# Shaping a nanobody against a DUF7352 protein

The target is a DUF7352 domain-containing protein from bacteria of the candidate phyla, and the sequence here may be a single domain of it. The site is made of strands and neighbouring loops, with a mix of aromatic, aliphatic and charged side chains.

Target sequence: MRTIYKYPIPIEGAFEIELPTGAMILSFQSQNGVPCIWAMVDTGFVEEERSFRLFGTGHPIGNIPKGVSLHYIGTMQQSQIPPLVWHLFEEAKK

The binder is a 113-residue nanobody that starts as: QVQLQESGGGLVQAGGSLRLSCAASGNTDGTNYMGWYRQAPGKEREFVAAISRRGRAIYADSVKGRFTISRDNAKNTVYLQMNSLKPEDTAVYYCASIAADYWGQGTQVTVSS

In silico complex, binder last:
């Protein structure tokens, strides 16, 4: 079945999420104080690990392995005071 | 079409422990990401914890170190072990198929001082 699923994520510089094969990530937003991604999925497909990076505004973007690119997903404001703004990327092999 | 049945709620003294259970039955396609939300009287429903099919767990900051989420995939059951309970943990606890945004009917947890 093709549908849209929600996935809470940790606030960590690097993490993995299990998604159905071929999942298309649609957005990155906070819901009720919880950072989440929404993805279009086919529920009958096998799950696979997909790798992500989070960076705060002004944080250096370094230590990216050779052969890996970052694909921008979105930006989320976690709080205004103190200002916490996260930028989410997915790792992909070139 | 998924059916979620919570159990294990009750009255407990502050500092005590409870273990909540949630059995999933029926169409379990949406159970790849399961978890718990809670709602105290007069407050909005808030996230507590979530766990993936492979056992990766995420916790709200307010419960980190005190609550542990786990699951038994063979039984399609998710557990919330709640330790060091505080009066502010008093709420109705809802089991959820988080990926499908579907909810059980809830179980009451009351923590007395």
């Amino acid at each position: 079945m093709r549908t849209i699923y929600k996935y809470p994520i940790p606030i960590e510089g690097a993490f993995e999420i299990e998604l159905p094969t071929g999942a298309m990530i649609l957005s990155f937003q906070s819901q009720n104080g919880v950072p989440c991604i929404w993805a279009m999925v086919d529920t009958g497909f096998v799950e696979e690990e997909r790798s992500f990076r989070l960076f705060g505004t002004g944080h250096p973007i370094g230590n990216i392995p050779k052969g890996v690119s970052l694909h921008y997903i979105g930006t989320m404001q976690q709080s205004q005071i103190p200002p916490l703004v996260w930028h989410l990327f997915e790792e992909a092999k070139k | 079409q998924v059916q979620l049945q919570e159990s294990g709620g009750g009255l407990v003294q502050a500092g005590g422990s409870l273990r909540l259970s949630c059995a999933a039955s029926g169409n379990t396609d949406g159970t790849n990401y399961m978890g718990w939300y809670r709602q105290a009287p007069g407050k909005e429903r808030e996230f507590v914890a979530a766990i993936s099919r492979r056992g990766r767990a995420i916790y709200a900051d307010s419960v980190k170190g005190r609550f542990t989420i786990s699951r038994d995939n063979a039984k399609n059951t998710v557990y919330l072990q709640m330790n060091s309970l505080k009066p502010e943990d008093t709420a109705v606890y809802y089991c959820a198929s988080i990926a499908a945004d579907y909810w059980g009917q809830g179980t009451q947890v009351t923590v007395s001082s």

All the structures and binding effects described here are computed, and none is measured. Numbering runs sequentially along each chain, without an antibody scheme. Each design mutates the best one so far, called the reference.

## The binding loops and the target's first strand

What does G30H do in CDR1, the first binding loop? It is predicted to leave binding about the same. Glycine only grazes the target's Y5, whereas histidine hydrogen bonds to it, and the binder's A100 also settles against Y5. The extra contacts bring no clear benefit, so the starting design remains the reference.

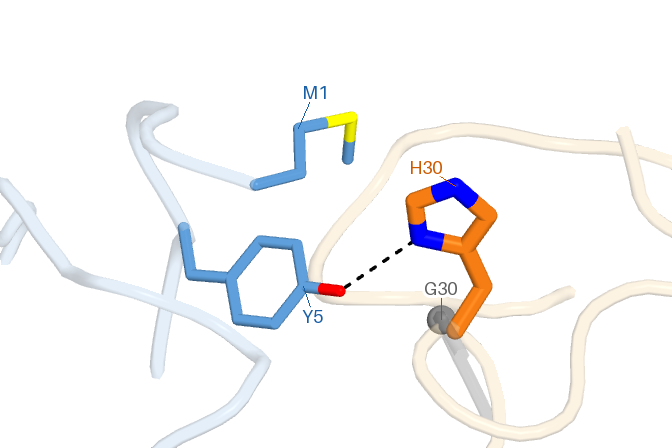
G30H beside target M1 and Y5, with the old side chain gray, the new one orange and target residues blue. In every panel, a dashed line is a polar contact in that particular model; the description keeps to bonds found in a majority of the models.

How about Y33G/A99G, placing glycines in CDR1 and CDR3? This design is less likely to bind, by the model, and is dropped. In the reference, Y33 lies against target Y7 and P8 and hydrogen bonds to the P8 backbone, while A99 touches target Y5 and pairs backbones with K6. The mutant cannot be placed reliably. Lost packing and floppier loops are plausible causes, but neither mutation can be blamed alone.

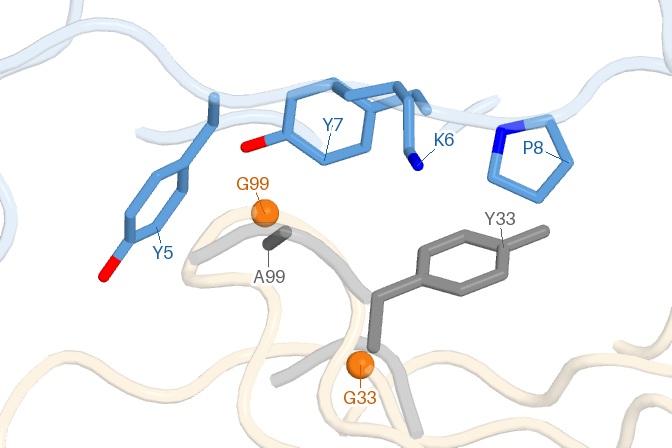
Y33G/A99G with target Y5, K6, Y7 and P8.

And Y33T/I98M, in the same two loops? Predicted binding holds steady, and the reference stays. Threonine scarcely reaches target Y7 and P8, while methionine takes over isoleucine's contact with P8. The binder's N32 gains a hydrogen bond to target Y7, which may help offset the missing ring.

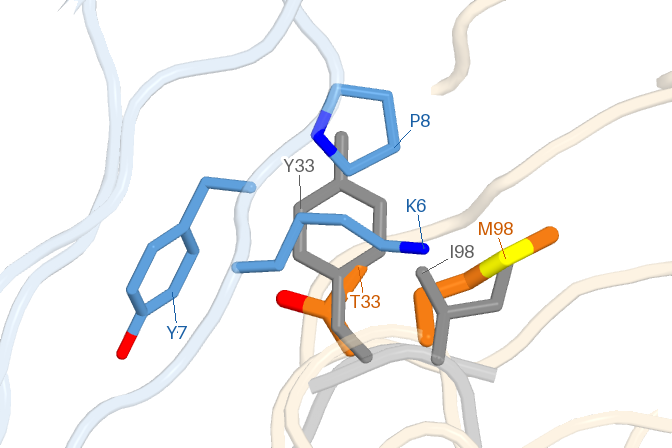
Y33T/I98M with target K6, Y7 and P8.

What follows from I58N in CDR2? The mutation is predicted to diminish binding and is not kept. Isoleucine covers the target's P8, I9 and P10, and with asparagine the model finds no dependable pose. That nonpolar stretch probably suits a hydrocarbon better than an amide that needs hydrogen-bond partners.

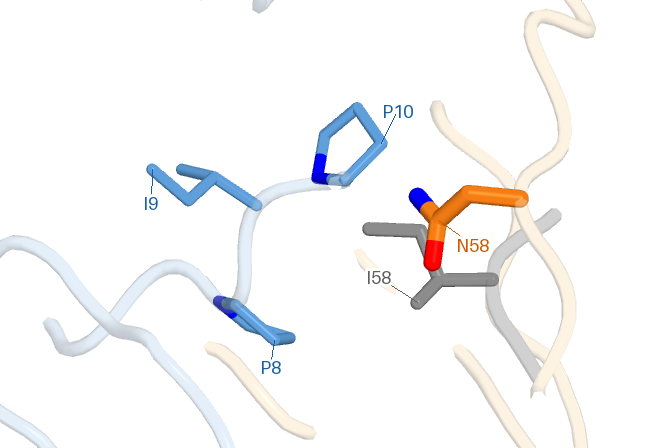
I58N with target P8, I9 and P10.

Does D101N, removing a charge from CDR3, matter? By the model, the design is about as likely to bind, so the reference is unchanged. Aspartate's salt bridge to target K6 dwindles to a glancing contact. Meanwhile, binder D29 meets target T43 and binder G30 gains a backbone hydrogen bond to target Y5, possibly compensating.

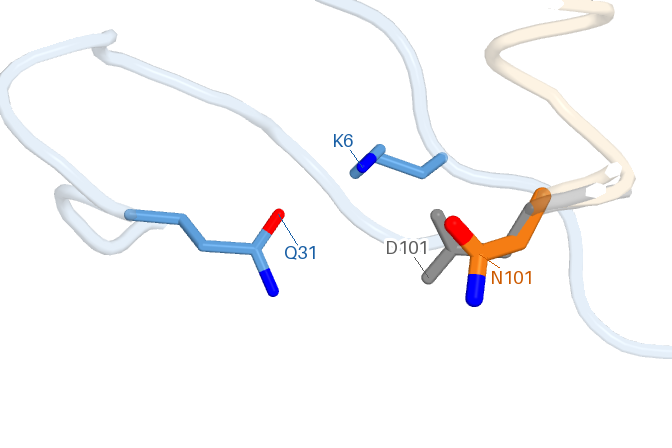
D101N with target K6 and Q31.

What if D29K reverses a charge in CDR1? There is little predicted effect, and the aspartate stays. D29 makes a backbone hydrogen bond to target Y5, which lysine merely brushes. Neither that bond nor the negative charge seems essential here.

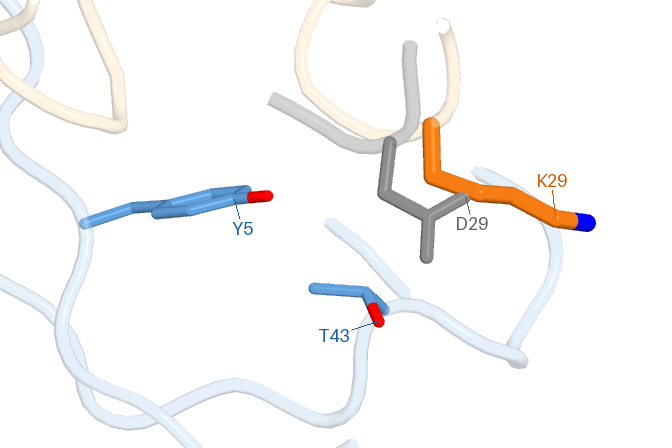
D29K with target Y5 and T43.

How does Y33I fare in CDR1? It is predicted to boost binding greatly, and this design becomes the reference. Isoleucine keeps the packing against target Y7 but gives up tyrosine's packing and hydrogen bond at P8, while binder D29 gains contact with target T43. The contacts alone do not explain so large a gain. A compact hydrophobic side chain may fit here better than a bulky ring or polar threonine.

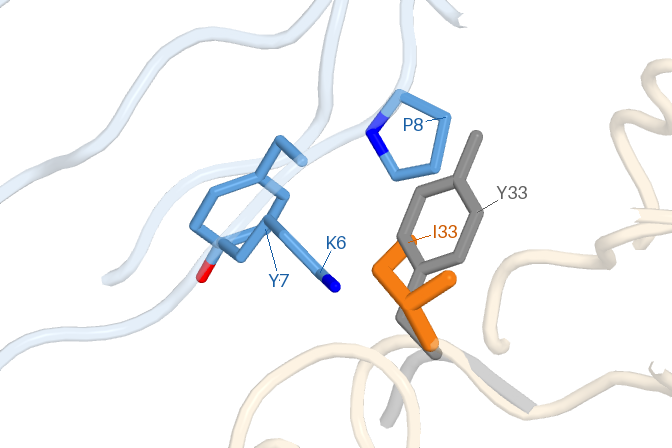
Y33I with target K6, Y7 and P8.

What does A99N bring to CDR3? The model rates this design less likely to bind, so alanine stays. Asparagine preserves the contact with target Y5 and the backbone pairing with K6, and adds a hydrogen bond to the K6 backbone. However, binder N32 loses its packing against target Y5, and binder R53 loses its salt bridge to target E47. Accommodating the larger residue may cost more elsewhere than it earns locally.

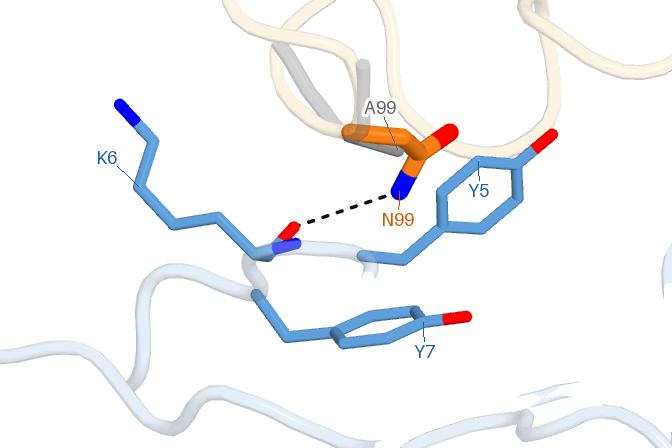
A99N with target Y5, K6 and Y7.

## CDR2, CDR1 and the surface around target Y7 and I17

What happens when S52Y puts a ring in CDR2? The design is more likely to bind, by the model, and takes over as the reference. Serine hydrogen bonds to target E18, whereas tyrosine rests against Y7, I17 and E18 and hydrogen bonds to the P8 backbone. Its advantage probably comes from combining a broad nonpolar face with a polar tip.

Elsewhere, binder Y37 gains a hydrogen bond to target K6, and binder R56 a salt bridge to target E12. Binder N32 loses its packing against target Y5 and its hydrogen bond to E47.

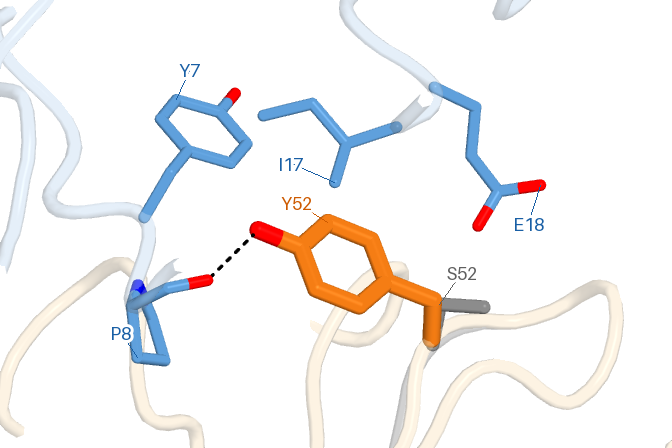
S52Y with target Y7, P8, I17 and E18.

What about Y52V at the same spot? A sharp drop in binding is predicted, and tyrosine is retained. No trustworthy pose emerges, so the explanation is an inference: valine is hydrophobic, but it looks too short to span target Y7, I17 and E18, and it has no hydroxyl for the P8 backbone.

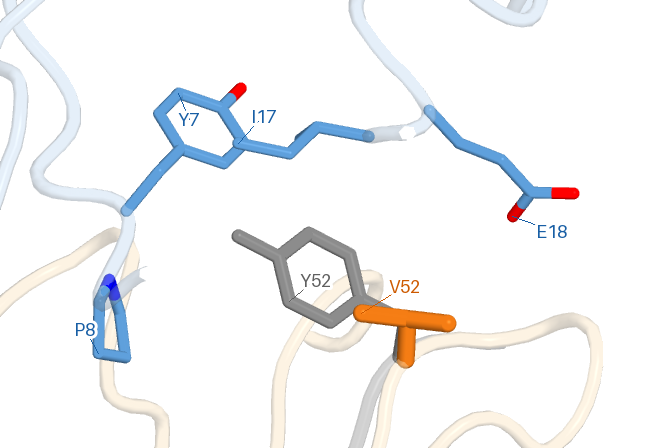
Y52V with target Y7, P8, I17 and E18.

How does CDR2 respond to R56Y? Predicted binding hardly moves, and arginine stays. R56 lies against target P10, forms a salt bridge with E12 and hydrogen bonds to the E16 backbone. Tyrosine keeps P10 and trades the polar links for packing against I17.

Other changes also seem to balance. Binder N32 regains target Y5, and binder Y37 and R45 reach the target's own N32, while binder Y52 and I58 let go of target E18 and P10, respectively.

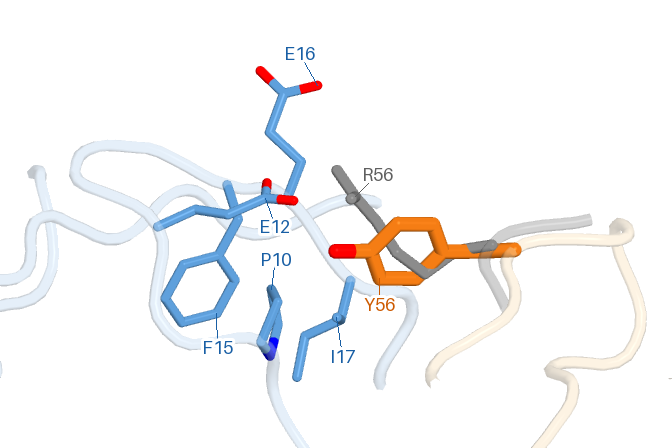
R56Y with target P10, E12, E16 and I17.

What comes of trimming CDR1 with N32G/I33V? The pair is predicted to boost binding, and both mutations enter the reference. Asparagine's packing against target E47 fades to a light touch with glycine. Valine contacts target Y7 and P8, as isoleucine does by this stage, and binder Y52 loses contact with target E18. These changes offer no obvious reason for the gain, and neither mutation can take the credit alone.

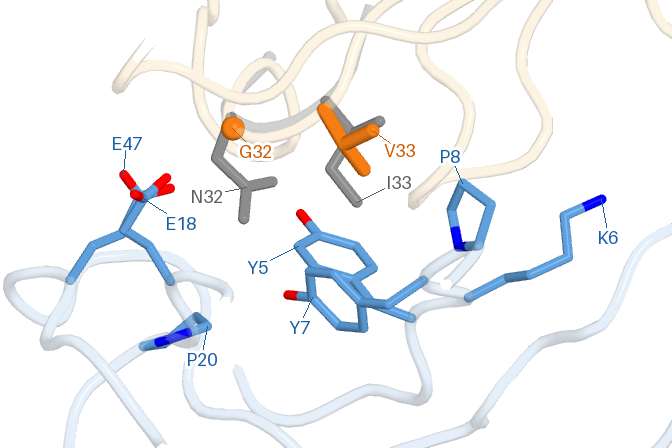
N32G/I33V with target Y7, P8, E18 and E47.

With CDR1 altered, what does the reversal Y52S do? It makes the design far less likely to bind, by the model, and is discarded. Serine hydrogen bonds to target E18 but gives up Y7, I17 and the P8 backbone. Binder R56 shifts from target P10 and E12 to salt bridges with E18 and E49, which apparently cannot make up the loss.

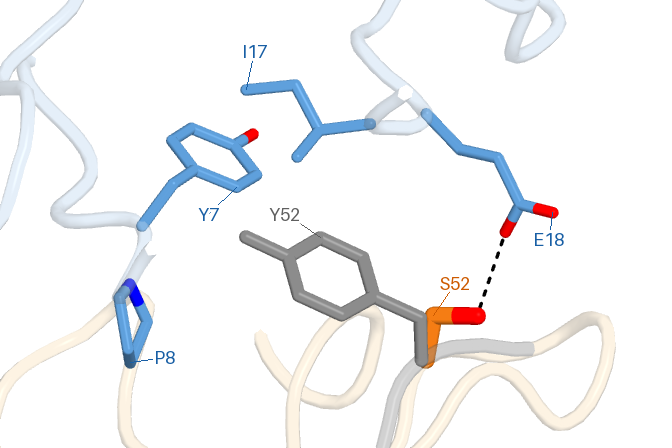
Y52S with target Y7, P8, I17 and E18.

And Y52M, with its long, flexible side chain? This is predicted to diminish binding greatly, so tyrosine remains. Methionine reaches target I17 but misses Y7 and the hydrogen bond to P8. Binder R56 also loses its bond to the target's E16 backbone, and binder A100 leaves target Y5. Taken with serine and valine, this suggests that position 52 depends on tyrosine's ring, its hydroxyl or both.

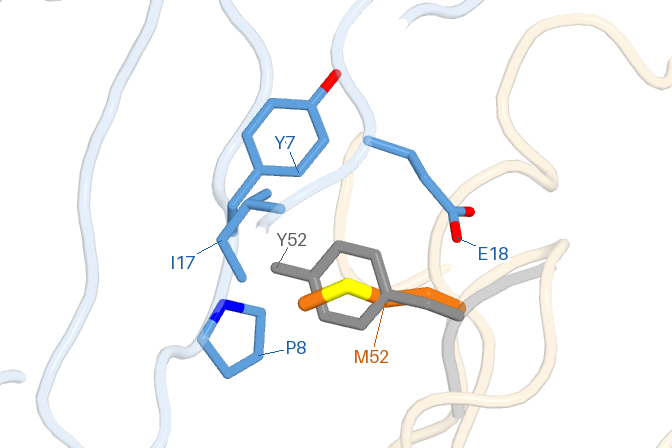
Y52M with target Y7, P8, I17 and E18.

## CDR3 beside target P8

What is the effect of I98R in CDR3? Binding becomes less likely, by the model, and the reference stands. Isoleucine sits against target P8, whereas arginine lies against Y5. Binder G30 and A99 lose their backbone hydrogen bonds to target Y5 and K6, respectively, and binder A100 loses its packing against Y5. A positive charge may be poorly suited to a spot near nonpolar P8 and positive K6.

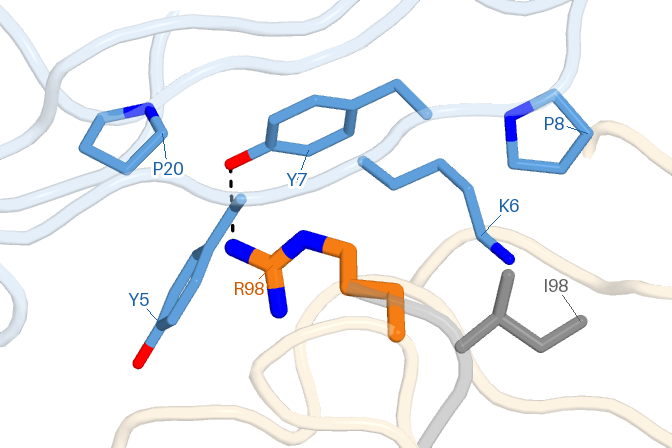
I98R with target Y5, K6, Y7 and P8.

How does I98W compare with the reference? It is about equally likely to bind, by the model, and is not adopted. Tryptophan keeps target P8 and adds K6, Y7, V34 and C36, while binder Y52 gains packing against target P8 and E18. There appears to be room for a large nonpolar group, although the wider contact brings no predicted advantage.

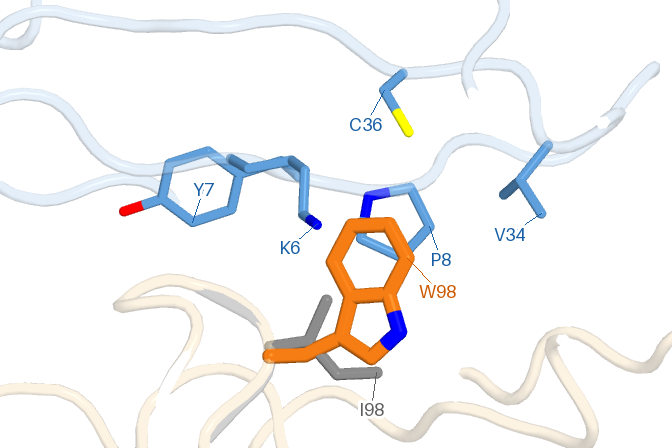
I98W with target K6, Y7, P8, V34 and C36.

## Around target T43 and E47

Does R53K in CDR2 make a difference? Predicted binding is essentially unchanged, so arginine stays. Lysine preserves the salt bridge to target E47, and binder Y52 picks up contact with target E18. Either positive side chain seems to serve.

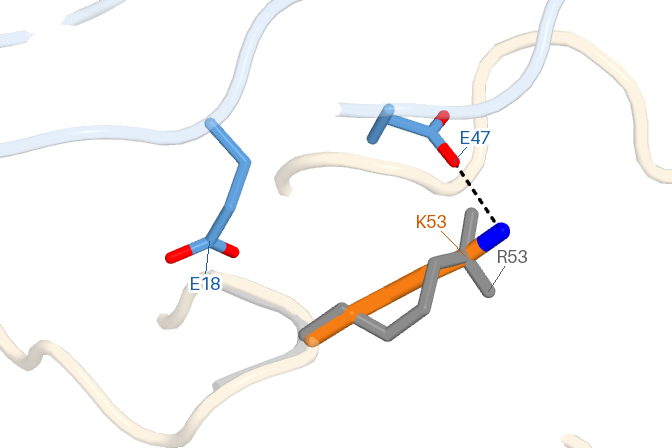
R53K with target E18 and E47.

What about lengthening an acid in CDR1 with D29E? The model predicts much the same binding, and the reference is kept. Both acids touch target T43 and hydrogen bond to it. Binder Y52 gains contact with target E18, while binder G30 loses its backbone bond to target Y5, apparently an even trade.

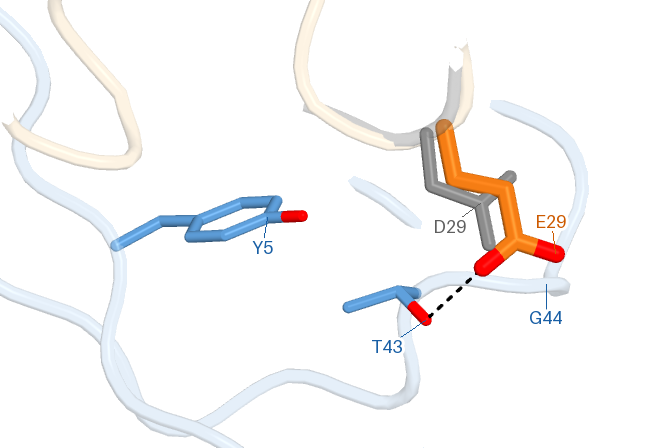
D29E with target Y5, T43 and G44.

## The whole interface

The best design carries N32G/Y33V/S52Y relative to the start, with position 33 passing through isoleucine on the way. By the model, it is far more likely to bind than the starting nanobody, and its interface is predicted with confidence.

Final sequence: QVQLQESGGGLVQAGGSLRLSCAASGNTDGTGVMGWYRQAPGKEREFVAAIYRRGRAIYADSVKGRFTISRDNAKNTVYLQMNSLKPEDTAVYYCASIAADYWGQGTQVTVSS

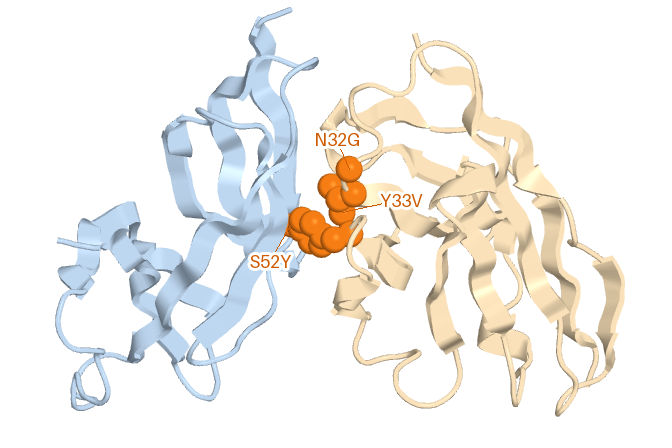
The final complex, with the target pale blue, the binder pale orange and side chains that differ from the start as orange spheres.

The predictions favor a binder that covers the target's Y7 to P10 stretch and I17 with well-fitted, largely nonpolar side chains. The clearest preference is tyrosine at binder position 52, spanning target Y7 and I17 and bonding to the P8 backbone. Around it, they favor isoleucine at binder position 33, or valine together with glycine at 32, plus isoleucine at 58 and a hydrophobic residue at 98. A small alanine suits position 99, where the backbone pairs with target K6.

Complementary charges surround this patch, with binder R53, R54, R56 and D101 meeting target E47, E49, E12 and K6, respectively. The substitutions tried at 53, 56 and 101 are tolerated, as are those at binder position 29.

The predictions argue against serine, valine or methionine at binder position 52, asparagine at 58 or 99, arginine at 98, and glycines at 33 and 99 together.